The target is the ribosome-associated translation inhibitor RaiA from a candidate division WOR-3 bacterium: MKINITARHFEVPESLFSLIEKKKKKFERFENLILDFTLALSKDSLYFISEGKVKLKTGILNAKVQNPELGVAVNETFDKLLIQLKKHHEKLVEKNVRRK

The starting binder is a nanobody: QVQLVESGGGSVQAGGSLRLSCAASGKTSSIDLMGWFRQAPGKEREGVAALRTSTGKRYYADSVKGRFTVSLDNAKNTVYLQMNSLKPEDTALYYCAAVLVDPKGGGEREYNIYWGQGTQVTVSA

The predicted pose of the binder on its target:
């Protein structure tokens, strides 16, 4: 599963790629549902901004987190997206079972 | 984009040494970082060591500091991992990784990571 990573106004530290690989593992079982996964990062004077978007056939999941520490912002972004993805998947399974 | 070919894996007793190699081909001028991840059975893939090509700065996981050394031969586009004082806990499938950067303008950069097939390292007690 590929995540498109963009960063504005800072150089991405090496440790971030390790964090992203660890966090994306939990999304891989849903890979067949995911059309696109983007992580847009930026730095504004005191804070990092992390915005994740997961595009599905049936919707778009989004999380935006601001934190002085880049790793915290990214970690929370993934956690929020995973919760949304699990809920969305559960609703799709229920809908397909109950609908003709 | 890039192809990564690993070699140098094998079996060794605890306290021994191995040297892994990873040759990159393709769009190698765009490589921003090269390095190594590893994955033991039943565990998540973790970063081991990396080198930033623009600065030569090296990065290591705490568990391997002082034992492993990452280096780069720019002429061959090849990254090496010298593994000394190996422990059974170092047993894993070792993956070469390359992070490519594409400047998009306006201070924005796009990053993509590419993987080798992995080479097995087994350390017996």
């Amino acid at each position: 599963m590929k995540i498109n990573i963009t960063a504005r106004h800072f150089e991405v530290p090496e440790s971030l790629f390790s964090l992203i690989e660890k966090k994306k593992k939990k999304f891989e079982r849903f890979e067949n549902l995911i059309l696109d996964f983007t992580l847009a990062l930026s730095k504004d004077s005191l804070y990092f901004i992390s915005e994740g978007k997961v595009k599905l056939k049936t919707g778009i999941l989004n999380a935006k987190v601001q934190n002085p520490e880049l790793g915290v912002a990214v970690n929370e972004t993934f956690d929020k997206l995973l919760i949304q993805l699990k809920k969305h998947h559960e609703k799709l399974v229920e809908k397909n079972v109950r609908r003709k | 984009q890039v192809q990564l070919v690993e070699s140098g894996g094998g079996s060794v007793q605890a306290g021994g040494s191995l040297r892994l190699s990873c040759a990159a081909s393709g769009k190698t001028s765009s490589i921003d970082l090269m390095g190594w991840f590893r994955q033991a059975p039943g565990k998540e893939r973790e970063g081991v060591a990396a080198l930033r090509t623009s600065t030569g700065k090296r990065y290591y996981a705490d568990s391997v500091k002082g034992r492993f050394t990452v280096s780069l031969d720019n002429a061959k586009n090849t990254v090496y991992l010298q593994m000394n004082s190996l422990k059974p806990e170092d047993t894993a499938l070792y993956y070469c990784a390359a992070v490519l950067v594409d400047p998009k303008g306006g201070g924005e950069r796009e990053y993509n990571i590419y993987w080798g097939q992995g080479t097995q390292v087994t350390v017996s007690a």

The site spans a strand of the target (Asn4 to Arg8), the loop after it and one face of a helix (Glu14 to Lys25). The nanobody's CDR3 loop runs along the strand, pairing with it through backbone hydrogen bonds, while side chains from all three CDRs and the framework meet the helix. Residues are numbered sequentially along each chain, without an antibody numbering scheme. All structures and binding outcomes here are computed predictions, with no measurements behind them.

Each candidate is made from the best design so far, the incumbent, and compared with it.

## Candidate 1: Ile113 to Met

Ile113, in the binder's CDR3, only grazes target Glu21. With Met in its place, predicted affinity rises, and this candidate becomes the incumbent. Met113 rests against both Phe17 and Glu21 on the target helix, so the longer, more flexible side chain probably reaches surface that branched Ile cannot.

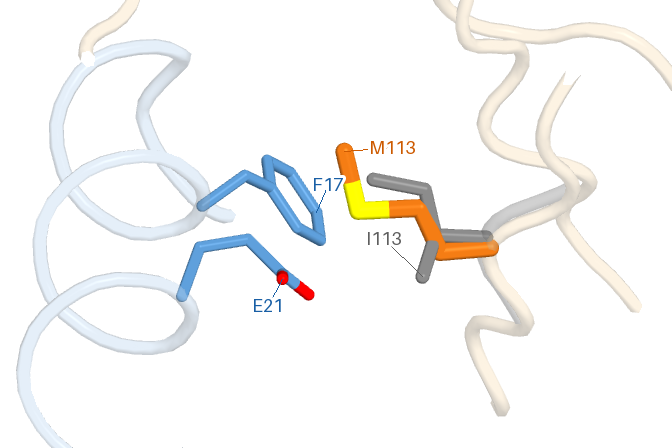
Ile113 to Met beside target Phe17 and Glu21, with the old side chain in gray, the new one in orange and target residues in blue. Throughout, dashed lines are the polar contacts of just the one model drawn; the text goes by what most predictions agree on, which may be fewer bonds.

## Candidate 2: Val99 to Met, Gly106 to Ala, Glu108 to Asp

All three edits fall in CDR3. Val99 sits against target Phe17, the Gly106 backbone hydrogen-bonds to target Arg8, and Glu108 lies across target Thr6 and Arg8.

The candidate ranks far lower and is dropped. It has no reliably predicted binding position, so its contacts are unknown. Met may crowd Phe17, or the shorter Asp may cover less of the strand, but the edits cannot be judged separately.

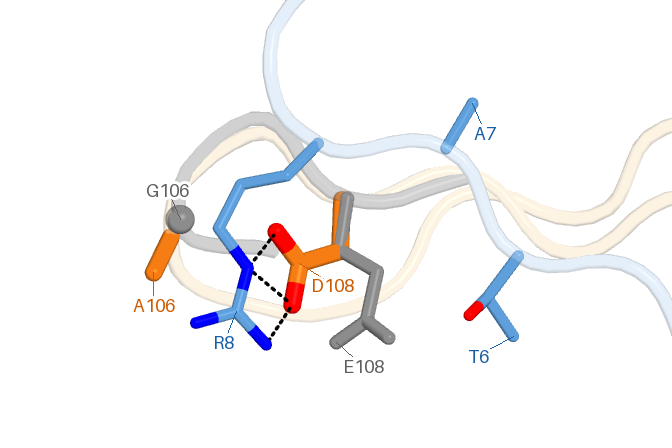
Glu108 to Asp and Gly106 to Ala, with target Thr6, Ala7 and Arg8.

## Candidate 3: Val101 to Arg

Val101 in CDR3 has no lasting contact with the target. Changing it to Arg is predicted to be neutral, and the incumbent stays. Arg101 finds no steady partner either. Elsewhere, small shifts may offset one another: binder Glu108 gains a hydrogen bond to target Thr6 and binder Asp32 is no longer close to the like-charged target Glu11, but binder Gly107 loses its backbone bond to target His9.

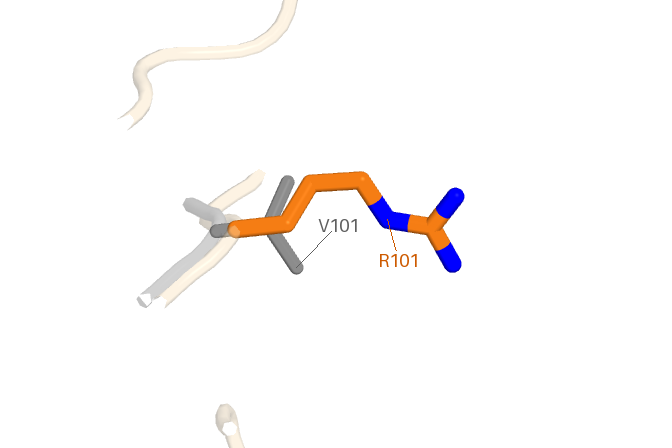
Val101 to Arg, with no target residue near enough to draw.

## Candidate 4: Gly106 to Gln

This edit adds a side chain to binder Gly106, whose backbone bonds to target Arg8. Predicted affinity is about the same, so the edit is not kept. Gln106 gives up that bond and just brushes target His9, while binder Glu110 gains a hydrogen bond to target Asn4. The bond to Arg8 appears to be dispensable or easily replaced.

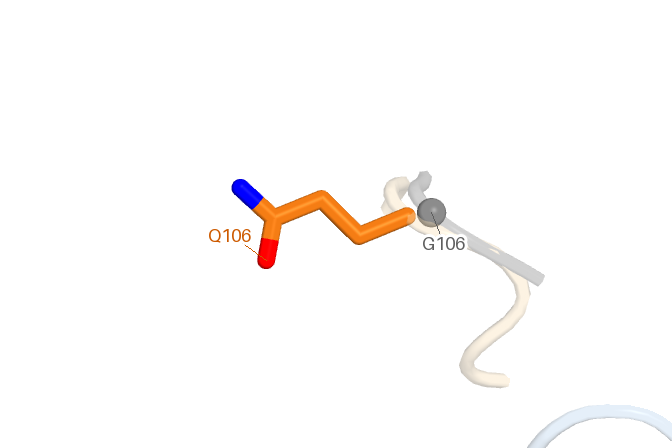
Gly106 to Gln, with no target residue within drawing range.

## Candidate 5: Arg109 to Phe

Binder Arg109 pairs with target Ala7, backbone to backbone. Phe here is predicted to be deleterious, and Arg stays. The bond to Ala7 survives, so the contacts do not explain the loss.

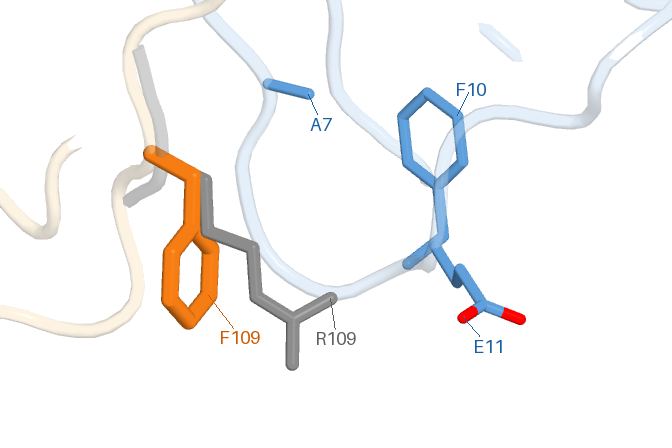
Arg109 to Phe, with target Ala7, Phe10 and Glu11.

## Candidate 6: Tyr111 to Asn

Tyr111 in CDR3 makes a backbone hydrogen bond with target Ile5 and nestles against Ile5, Val12 and Phe17. With Asn, predicted affinity falls steeply, and the edit is rejected. No dependable model of the complex emerges. The three target residues form a hydrophobic patch joining strand, loop and helix, and Asn is probably too small and polar to cover it.

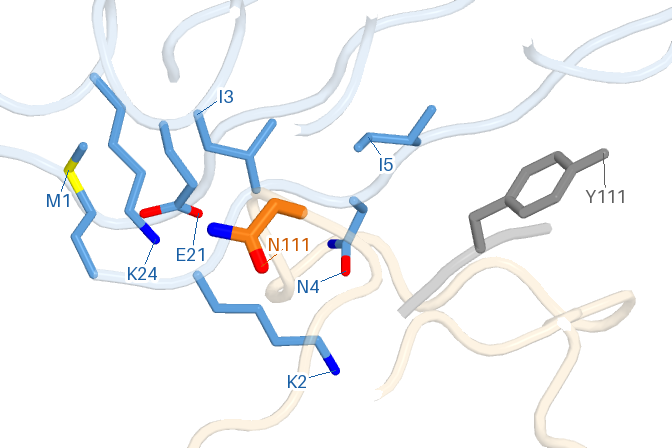
Tyr111 to Asn on the incumbent's pose, with target residues including Lys2, Ile5 and Glu21.

## Candidate 7: Tyr111 to Arg

The same binder Tyr, seated on target Ile5, Val12 and Phe17, now gives way to a long, charged side chain. This candidate ranks far below the incumbent and is discarded. Its placement on the target is uncertain. Length alone seems no substitute for the ring, and burying a charge among hydrophobic residues is usually costly.

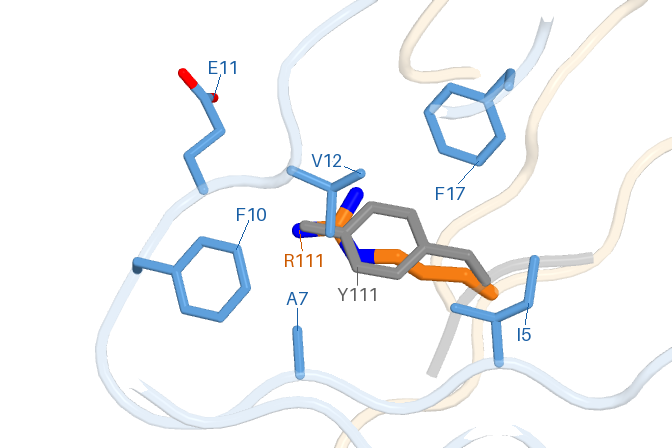
Tyr111 to Arg on the incumbent's pose, with target residues including Ile5, Val12 and Phe17.

## Candidate 8: Pro103 to Arg, Arg109 to Pro, Asn112 to Tyr

Within CDR3, Pro103 has no steady target partner, Arg109 pairs with the backbone of target Ala7, and Asn112 touches and hydrogen-bonds to target Lys2.

Together the edits are predicted to be very harmful, and none is kept. The binder no longer settles into a convincing position. Pro109 is a plausible cause, since proline lacks the backbone NH used in strand pairing, though either of the other edits could contribute.

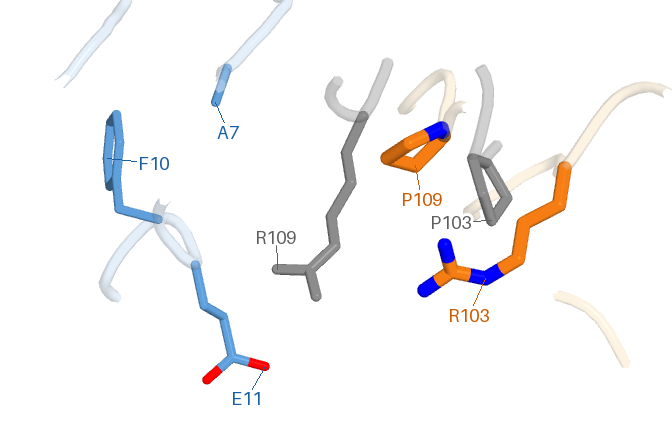
Arg109 to Pro and Pro103 to Arg on the incumbent's pose, with target Ala7, Phe10 and Glu11.

## Candidate 9: Asp32 to Tyr

Asp32 in CDR1 sits close to target Glu11, and both are negatively charged. The Tyr version ranks higher and becomes the incumbent, carrying Met113 with it.

Tyr32 hydrogen-bonds to the backbone of target Val12 and leans on Phe17, while binder Arg52 loses its contacts with target Glu11 and Val12. Relief of charge repulsion and the new contacts probably outweigh that loss.

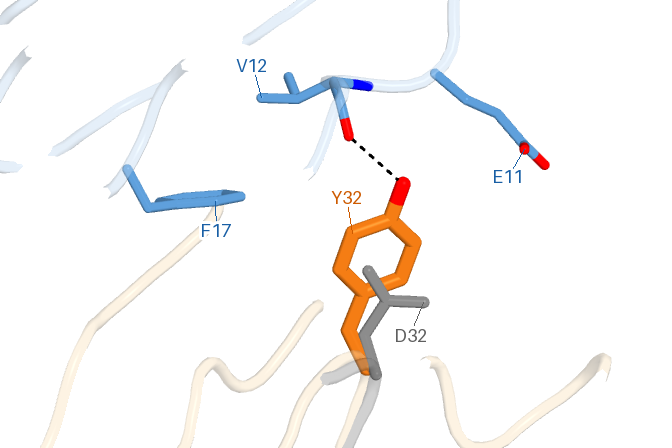
Asp32 to Tyr, with target Glu11, Val12 and Phe17.

## Candidate 10: Arg109 to Lys

In the new incumbent, binder Arg109 keeps its backbone bond to target Ala7 and also lies against Glu11, forming a salt bridge. The swap to Lys is predicted to be harmless but brings no gain, so Arg remains. Lys109 retains only the backbone bond, which suggests that the salt bridge adds little.

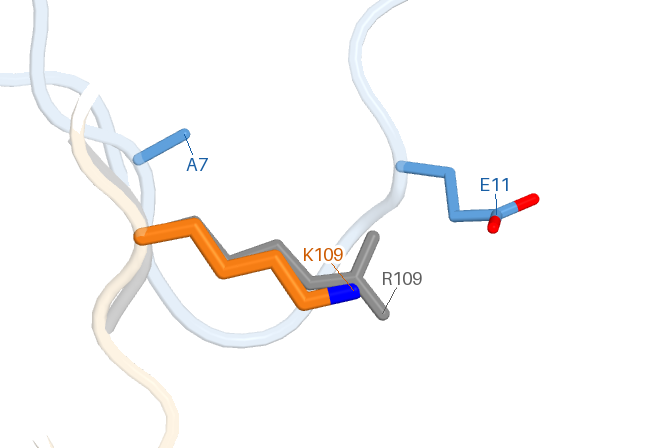
Arg109 to Lys, with target Ala7 and Glu11.

## Candidate 11: Gly106 to Ile

Binder Gly106 now makes only glancing contact with target Arg8 and His9. Ile leaves predicted affinity essentially unchanged and is not adopted. It has no steady contact with the target, so, as with Gln, there seems to be room for a side chain but little for it to grip.

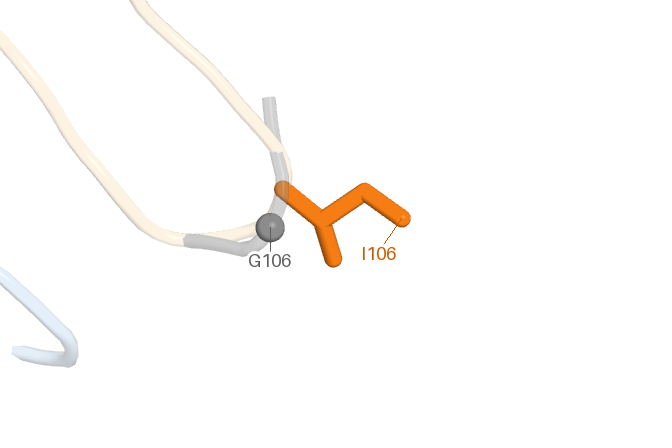
Gly106 to Ile, with no target residue close enough to show.

## Candidate 12: Leu33 to Pro

Leu33 in CDR1 presses against Glu14 and Phe17 of the target helix. Predicted affinity falls sharply with Pro, and the incumbent stands.

Pro33 touches Glu14 but not Phe17. Neighbouring binder Tyr32 loses its hold on target Val12 and Phe17, and binder Phe37 parts from target Ser18. A new salt bridge from binder Arg52 to target Glu14 does not make up the difference. Proline probably both removes hydrophobic packing and distorts the backbone that positions Tyr32.

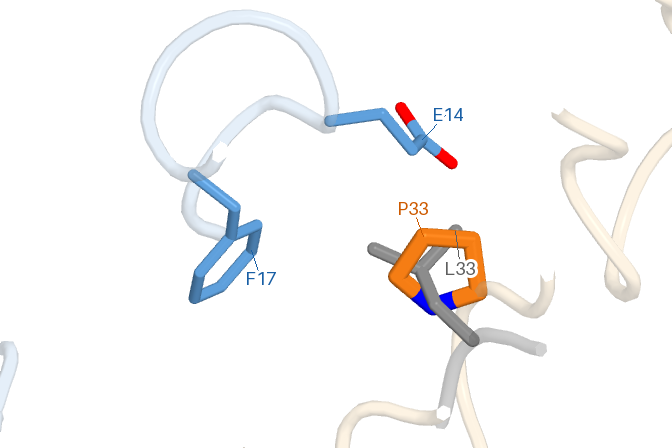
Leu33 to Pro, with target Glu14 and Phe17.

## Candidate 13: Tyr32 to Ile, Tyr59 to Glu, Tyr114 to His

Three binder tyrosines change at once. Tyr32 bonds to the backbone of target Val12 and touches Phe17, Tyr59 in CDR2 rests on target Glu14, and Tyr114 in CDR3 has no steady contact.

The combination is predicted to be strongly deleterious and is set aside. Neither Ile32 nor His114 engages the target, although binder Arg52 regains its bond to Val12. Glu59 still touches Glu14, placing two negative charges together. That repulsion and the lost Tyr32 contacts are both likely costs, in unknown proportions.

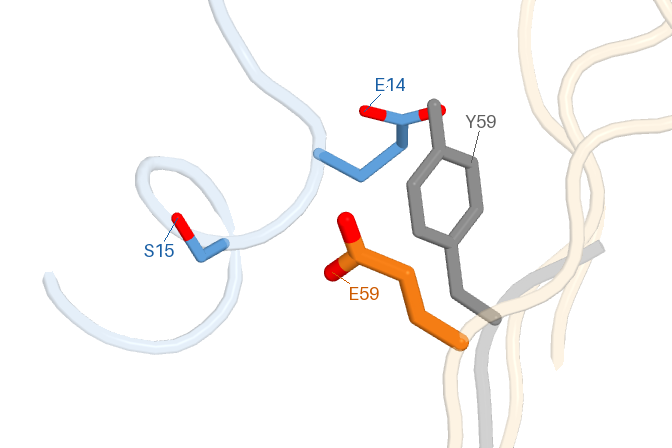
Tyr59 to Glu, with target Glu14 and Ser15.

## Candidate 14: Thr55 to Asp, Val101 to Arg, Arg109 to Tyr

Thr55 in CDR2 and Val101 in CDR3 have no steady target contacts. Binder Arg109 has its backbone bond to target Ala7, plus its packing and salt bridge with Glu11. Predicted affinity rises, and all three edits pass into the new incumbent.

Asp55 stays clear of the target, Arg101 skims target Phe10 and Glu11, and Tyr109 keeps only the backbone bond. Binder Tyr32 trades its contact with target Phe17 for packing and a hydrogen bond with Glu11. This rearrangement may be the benefit, but no single edit can take the credit. On an earlier incumbent, Arg101 alone is neutral and a similar ring at 109, Phe, ranks lower, so context may matter.

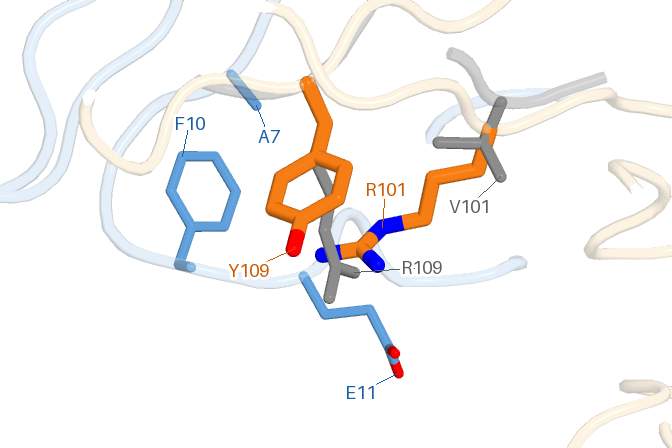
Arg109 to Tyr and Val101 to Arg, with target Ala7, Phe10 and Glu11.

## Candidate 15: Tyr111 to Phe

Binder Tyr111 still pairs with target Ile5 and covers the hydrophobic patch, and it now also hydrogen-bonds to the backbone of target Val12. Phe removes just its hydroxyl group. The candidate ranks lower, so Tyr stays.

Phe111 preserves the backbone pairing and the packing, even adding target Ala7, but the bond to Val12 is gone. Binder Tyr32 also loses its contacts with target Glu11. The ring appears sufficient to seat the binder, with the hydroxyl adding a useful polar link.

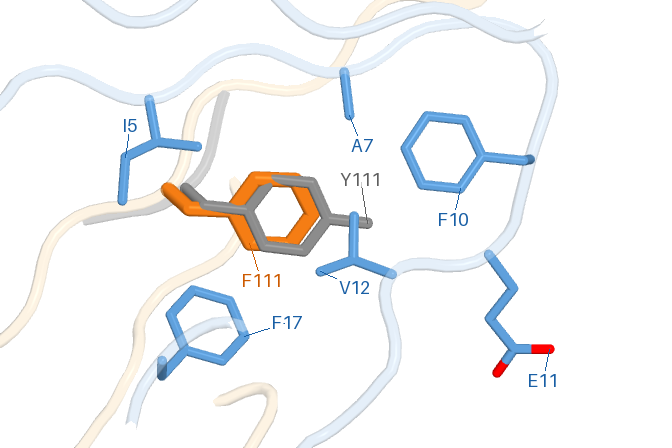
Tyr111 to Phe, with target residues including Ile5, Ala7, Val12 and Phe17.

## Candidate 16: Tyr111 to Val

Here a small hydrophobic side chain replaces the binder ring that spans target Ile5, Val12 and Phe17. The edit is predicted to be severely harmful and is not carried forward. No trustworthy binding position remains. Hydrophobicity alone seems insufficient, probably because Val cannot reach across the patch.

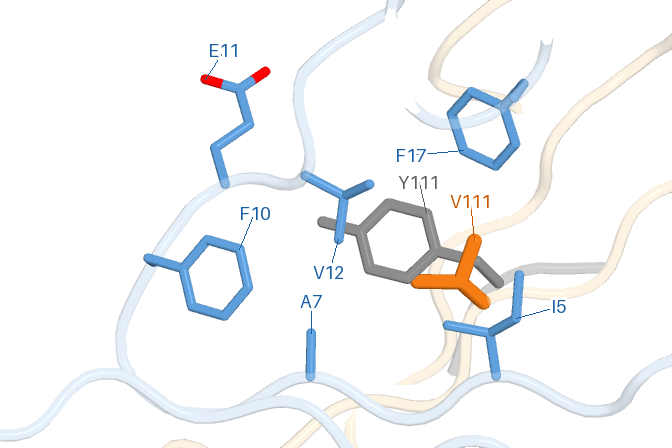
Tyr111 to Val, with target residues including Ile5, Val12 and Phe17.

## What this target wants from a binder

The best design is candidate 14, which ranks far higher than the start: QVQLVESGGGSVQAGGSLRLSCAASGKTSSIYLMGWFRQAPGKEREGVAALRTSDGKRYYADSVKGRFTVSLDNAKNTVYLQMNSLKPEDTALYYCAAVLRDPKGGGEYEYNMYWGQGTQVTVSA

It carries Asp32 to Tyr, Thr55 to Asp, Val101 to Arg, Arg109 to Tyr and Ile113 to Met, and its interface is predicted with confidence.

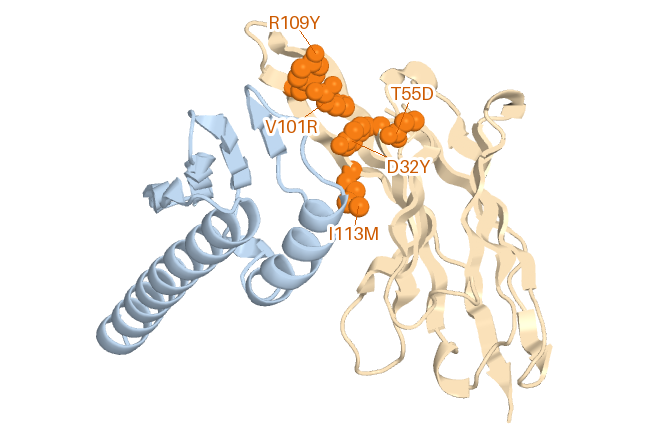
The final complex, with the target in pale blue, the binder in pale orange and side chains that differ from the start as orange spheres.

The predictions favor a CDR3 that pairs with the target's backbone, with binder positions 107, 109 and 111 bonding to His9, Ala7 and Ile5. The clearest side-chain preference is Tyr at binder position 111, where the ring covers target Ile5, Val12 and Phe17 and the hydroxyl can reach the Val12 backbone. Phe is a poorer substitute, and Asn, Arg and Val are far poorer.

Along the target's loop and helix, the predictions favor binder side chains that make close contact: Tyr32 hydrogen-bonding to Glu11 and Val12, Leu33 against Glu14 and Phe17, and a flexible Met113 against Glu21. Binder position 106 tolerates larger residues without gain. Position 109 does not appear to need a salt bridge, though its best side chain may depend on the surrounding edits.

They disfavor proline at binder position 33 and possibly at 109, where it is tried only alongside other edits. Acidic side chains at binder positions 32 and 59, facing target Glu11 and Glu14, also look best avoided, although the evidence for 59 likewise comes from a combined edit.